# Engineering an antibody Fv against a *Thiocystis violacea* response regulatory domain

The target is the response regulatory domain of the uncharacterized 76.5 kDa protein in the phbC 3' region of *Thiocystis violacea*.

Target sequence: RVLYLGSDQGLMRDLTALVEPKSVQLVQLGSASALAQELRRLAPEVVILDAAAVSVEGGLAAFLGTLYGGEAFHPRAICIARAGSGEDRMEQRLAALRAGAASYLVPPISVKRLASRVLRMC

Starting Fv, numbered sequentially along each chain: VH: QVQLVQSGAEVKKPGASVKVSCKASGYTFTNYYINWVRQAPGQGLEWMGWIDPKHGTTNYAQKVQGRVTMTADTSTSTAYMDLRSLRSDDTAVYYCARSLVDSRGPVMSVWGQGTTVTVSS VL: DIVMTQTPLSLSVTPGQPASISCKSSQSLLSYLGNTFLYWYLQKPGQPPQLLIYKASNRASGVPDRFSGSGSGTDFTLKISRVEAEDVGIYYCMQDYEAPLTFGQGTKVEIK

All structures and binding outcomes here are computed predictions, not measurements.

## Candidate 1

Heavy-chain S103Y with light-chain Y32W, Y97R and E98Q strengthens the modelled interaction. Light-chain Trp32 extends beyond the tyrosine's contact with target Val111 to reach Leu11 and Ile109. Light-chain Arg97 preserves backbone hydrogen bonds to target Gln9 and Gly10 and adds a salt bridge to Asp8. Heavy-chain Tyr103 trades a hydrogen bond to target Asp14 for contact with Ala17, while light-chain position 98 stays peripheral. Nonpolar coverage and charge pairing may both help, but their contributions cannot be separated. This becomes the working design.

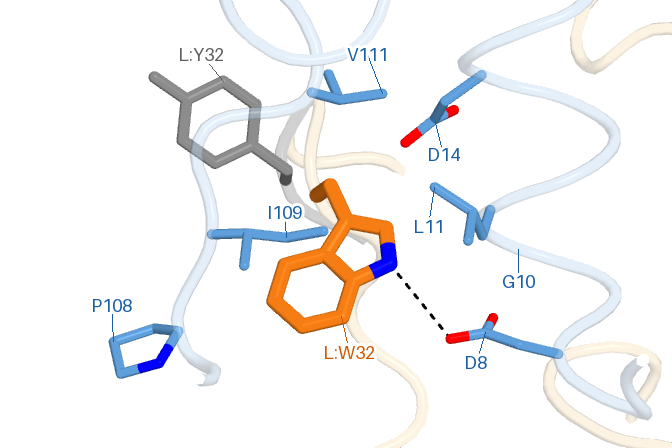
Light-chain Y32W beside target Leu11, Ile109 and Val111, with the old side chain gray, the new one orange and target residues blue. Dashes in these pictures mark polar contacts in a single prediction; the description keeps to bonds found in a majority of the models.

## Candidate 2

Light-chain W32F and D96Y give a poorer predicted binder. The smaller ring at position 32 no longer reaches target Ile109. Light-chain Tyr96 hydrogen-bonds to target Gln9 but, being neutral, cannot replace the aspartate's salt bridge to Arg13. Either loss could be responsible, and neither mutation is kept.

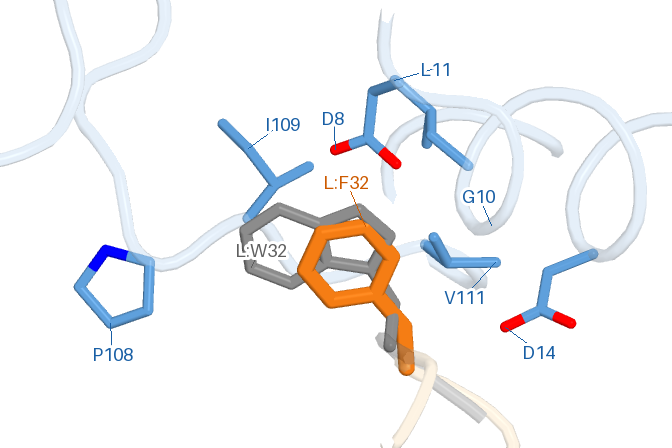
Light-chain W32F near target Leu11, Ile109 and Val111.

## Candidate 3

For heavy-chain L100P and light-chain W32Y, the predicted effect is positive. The restored tyrosine lies against target Gly10, Leu11 and Val111 and hydrogen-bonds to Asp8, which tryptophan did not. A hydroxyl-bearing ring plausibly suits this nonpolar patch with its acidic edge. Heavy-chain Pro100 gives up a backbone hydrogen bond to target Arg13, which gains a bond to light-chain Tyr39. Both mutations enter the working design.

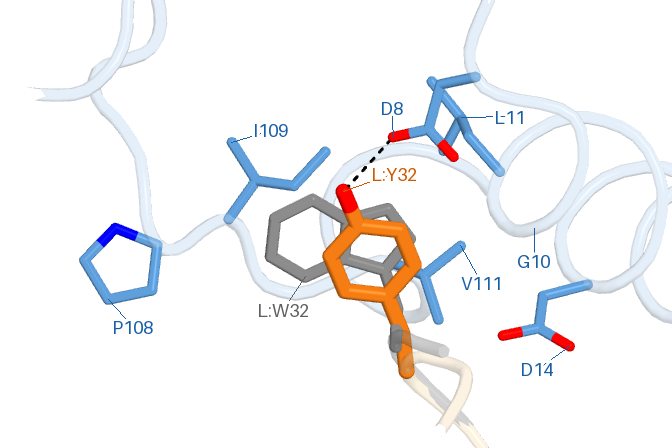
Light-chain W32Y with target Asp8, Gly10, Leu11 and Val111.

## Candidate 4

Heavy-chain H55Y and Y103S leave predicted binding about the same. The larger ring at position 55 adds contact with target Arg1 and a hydrogen bond to Gln25. Serine at 103 loses the tyrosine's packing against target Met12 and Thr16 but bonds to Asp14 and the Arg13 backbone. Gains and losses may cancel, and the working design stands.

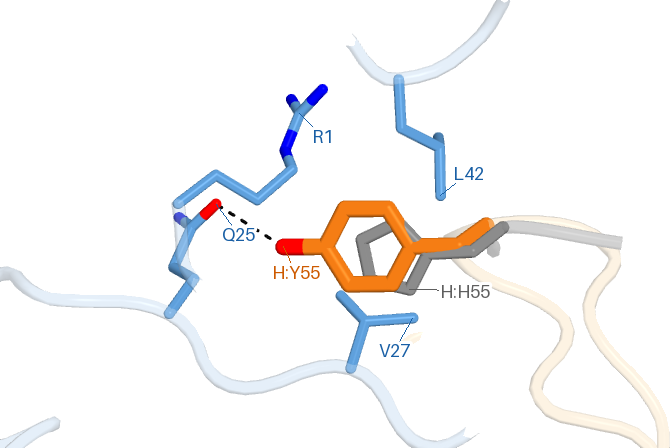
Heavy-chain H55Y among target Arg1, Gln25, Val27 and Leu42.

## Candidate 5

The predicted effect of heavy-chain Y103K with light-chain F37H is neutral. The lysine exchanges packing against target Met12, Arg13 and Thr16 for contact with Ala17 and a backbone hydrogen bond to Arg13. The histidine keeps target Arg13 but loses Gly10. Light-chain Asp96 also loses its salt bridge, perhaps offset by a new bond between light-chain Asn35 and target Asp14. Neither mutation is carried forward.

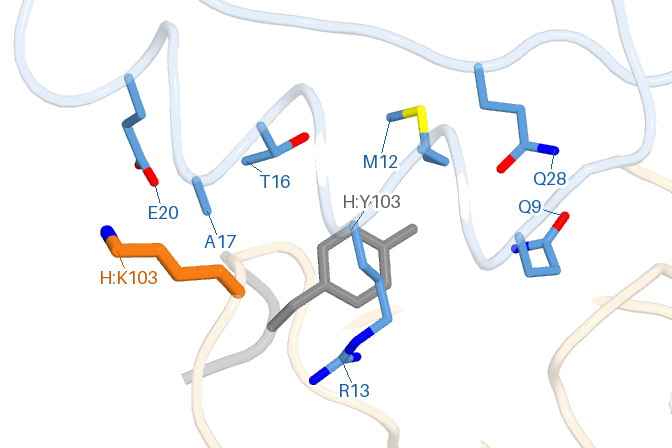
Heavy-chain Y103K beside target Met12, Arg13, Thr16 and Ala17.

## Candidate 6

With heavy-chain H55D and light-chain Y32R, the modelled interaction gets much weaker. Previously, the histidine rested on target Val27 and Leu42, and the tyrosine on Leu11 and Val111. Replacing rings with charged groups may be costly on these nonpolar surfaces, but the complex cannot be placed reliably, so the new contacts are unknown. The working design is retained.

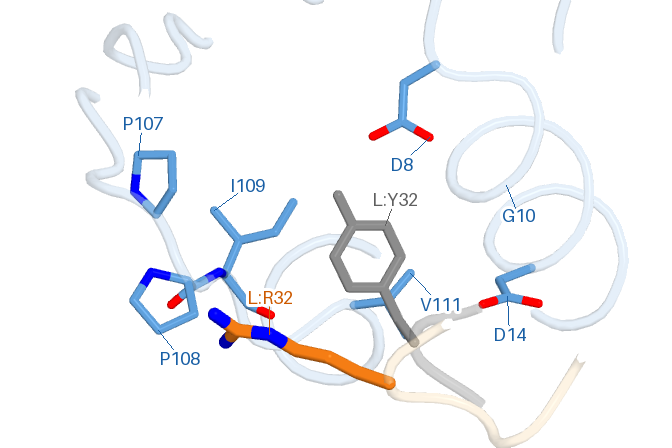
Light-chain Y32R laid onto the earlier design's pose, near target Asp8, Ile109 and Val111.

## Candidate 7

Heavy-chain K54R and light-chain A99G make little difference to predicted binding. Either basic residue at 54 only grazes target Gln25. Glycine keeps the backbone hydrogen bond to target Ser7 but lacks the methyl group that met Ser7 and Gln9. New bonds from light-chain Gln98 to target Ser7 may compensate. Both mutations are set aside.

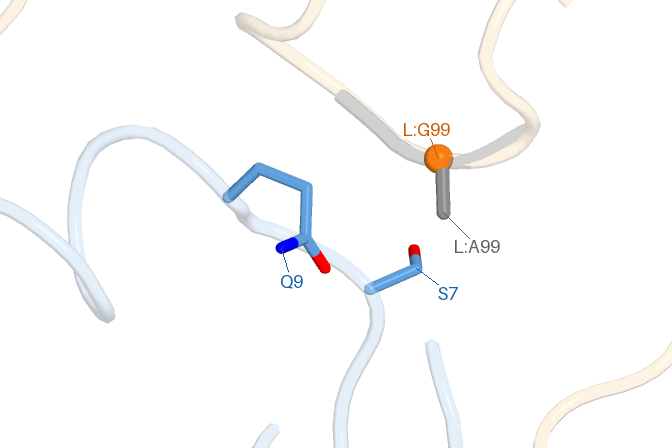
Light-chain A99G next to target Ser7 and Gln9.

## Candidate 8

Light-chain L33Q and R97L yield a comparable predicted binder. Glutamine loses contact with target Leu18 and Lys112, and leucine forfeits the salt bridge to Asp8. Both positions keep their backbone hydrogen bonds, which may explain the tolerance, and light-chain Asn35 gains a bond to target Asp14. The salt bridge thus appears dispensable in this setting. The working design is unchanged.

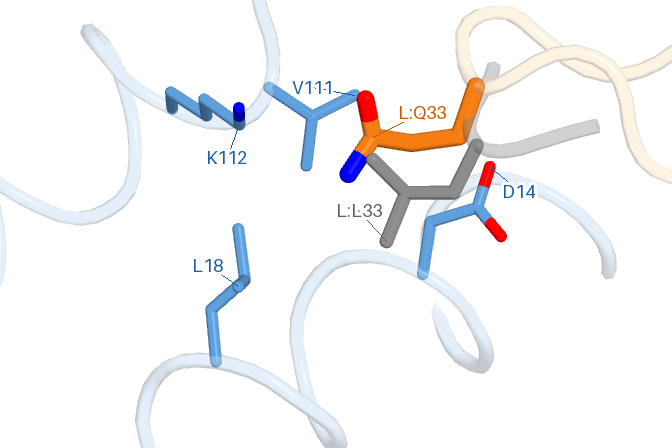
Light-chain L33Q with target Asp14, Leu18, Val111 and Lys112.

## Candidate 9

Light-chain Y39A and A99L produce a better predicted binder. Alanine at 39 removes a hydrogen bond to target Arg13. Leucine at 99 keeps the same partners, target Ser7 and Gln9, but offers more surface. Meanwhile, heavy-chain Trp50 shifts from target Gln28 to Gln9, and heavy-chain Tyr103 gains a hydrogen bond to Gln9 as well. A closer fit around that glutamine may outweigh the lost bond. The pair joins the working design.

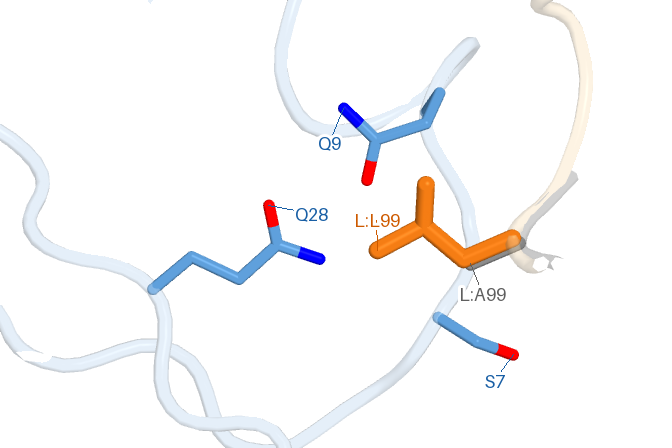
Light-chain A99L near target Ser7, Gln9 and Gln28.

## Candidate 10

Combining heavy-chain H55Y with light-chain R97Y, Q98E and L99A has a strongly negative predicted effect. The light-chain mutations restore the starting residues, removing the arginine paired with target Asp8 and the leucine against Ser7 and Gln9. No dependable binding geometry emerges, so contacts cannot explain the drop. Since H55Y was tolerated in candidate 4, the combination may be what matters. It is discarded.

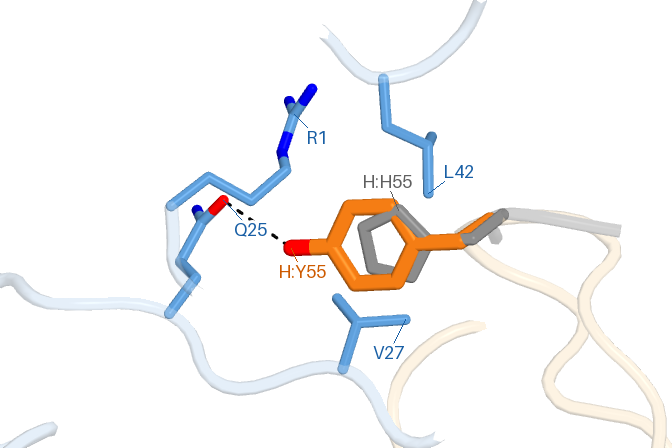
Heavy-chain H55Y beside target Arg1, Gln25, Val27 and Leu42.

## Candidate 11

After light-chain Y32N and F37W, the modelled interaction holds roughly steady. Asparagine loses the bond to target Asp8 and much of the ring's packing, but hydrogen-bonds to the backbone of Ile109 and Val111, a possible compensation. Tryptophan stays against target Arg13 while losing Gly10. The working design remains candidate 9.

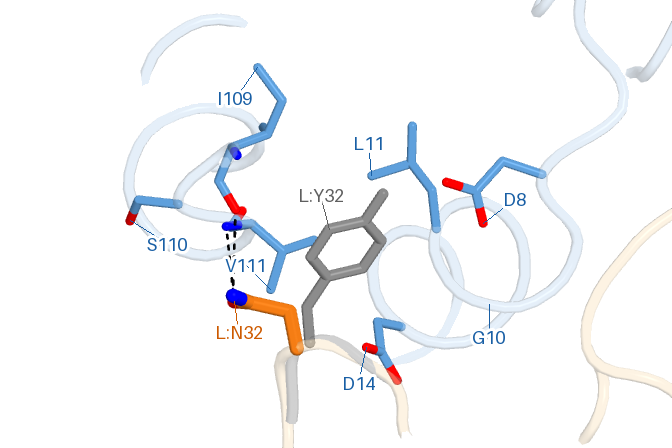
Light-chain Y32N near target Asp8, Ile109 and Val111.

## Candidate 12

Heavy-chain W50A and K54L with light-chain Y32E and R97Y make a far poorer predicted binder. Heavy-chain Ala50 cannot reach target Gln9, which also loses its bond to heavy-chain Tyr103. Heavy-chain position 54 remains marginal. Light-chain Glu32 retains target Val111 but leaves Leu11 and Asp8, whose like charge may repel it, and light-chain Tyr97 offers no salt bridge. These losses around one target segment probably compound, and nothing is kept.

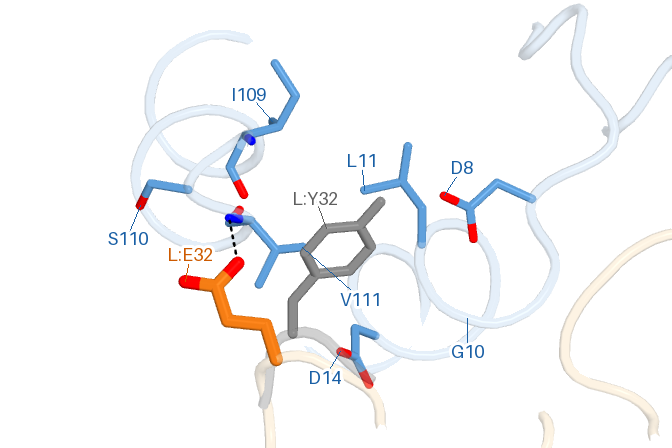
Light-chain Y32E with target Asp8, Leu11, Ser110 and Val111.

## Candidate 13

The modelled interaction becomes far weaker with heavy-chain T57W, Y103K, G105Y and V107Q. Tryptophan extends from target Leu29 onto Leu3, Val27 and Leu42, but heavy-chain His55 loses its hold on target Val27 and Arg41, suggesting crowding. Target Gln9 loses its contacts with heavy-chain positions 50 and 103, and the new residues at 105 and 107 scarcely engage the target. Extra contact at one position need not help the whole interface. The working design stays in place.

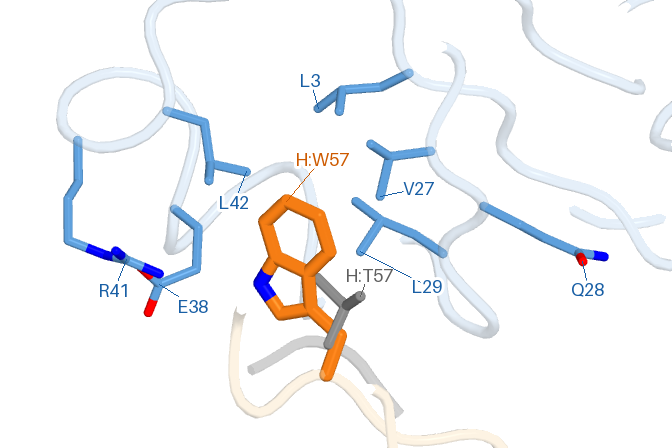
Heavy-chain T57W among target Leu3, Val27, Leu29 and Leu42.

## Candidate 14

Heavy-chain D52I plus light-chain L33G, N35Q and F37W has a negative predicted effect. Glycine keeps the backbone bond to target Asp14 but loses all the leucine's packing against Asp14, Leu18, Val111 and Lys112. Heavy-chain 52 and light-chain 35 stay at the fringe, and the tryptophan keeps the phenylalanine's partners. The missing side chain is a plausible cause, although hydrogen bonds to target Asp8 and Gln9 also disappear elsewhere. These mutations are dropped.

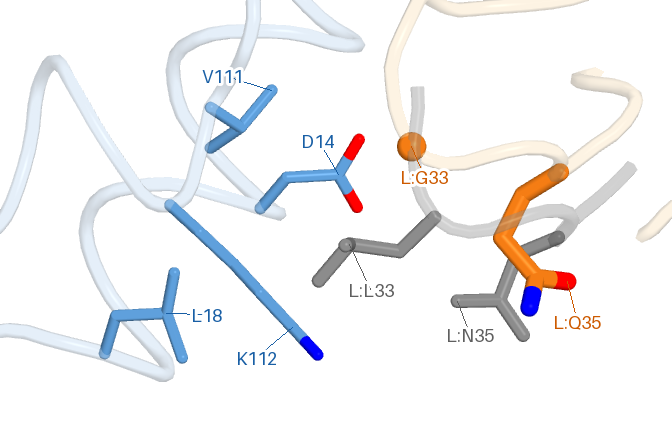
Light-chain L33G and N35Q near target Asp14, Leu18, Val111 and Lys112.

## What the target wants from a binder

Candidate 9 is the best design overall, a far better predicted binder than the start, with a confidently modelled interface. It carries heavy-chain L100P and S103Y and light-chain Y39A, Y97R, E98Q and A99L.

Final Fv: VH: QVQLVQSGAEVKKPGASVKVSCKASGYTFTNYYINWVRQAPGQGLEWMGWIDPKHGTTNYAQKVQGRVTMTADTSTSTAYMDLRSLRSDDTAVYYCARSPVDYRGPVMSVWGQGTTVTVSS VL: DIVMTQTPLSLSVTPGQPASISCKSSQSLLSYLGNTFLAWYLQKPGQPPQLLIYKASNRASGVPDRFSGSGSGTDFTLKISRVEAEDVGIYYCMQDRQLPLTFGQGTKVEIK

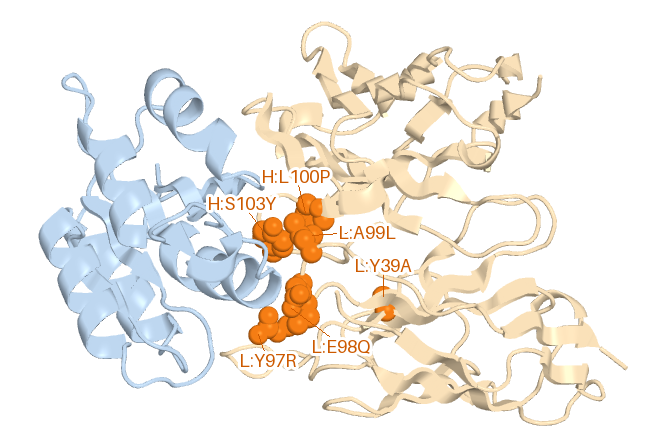
The final complex, with the target pale blue, the binder pale orange and side chains that differ from the start as orange spheres.

The predictions favor a binder that surrounds target Ser7 through Asp14, although every preference is inferred from grouped mutations. On the light chain, they favor Tyr32 and Leu33 over the nonpolar surface around target Val111, a ring at 37 and Asp96 beside target Arg13, Arg97 near target Asp8, and Leu99 against target Ser7 and Gln9. Asparagine at 32, glutamine at 33 and leucine at 97 are tolerated in combinations that preserve their backbone hydrogen bonds.

On the heavy chain, they favor aromatic Trp50 and Tyr103 around target Gln9, though 103 tolerates alternatives, and His55 against target Val27 and Leu42, with a small neighbor at 57.

The predictions argue against charge at light-chain 32, glycine at light-chain 33, tyrosine at light-chain 96 or 97, truncation of heavy-chain 50, aspartate at heavy-chain 55 and bulk at heavy-chain 57.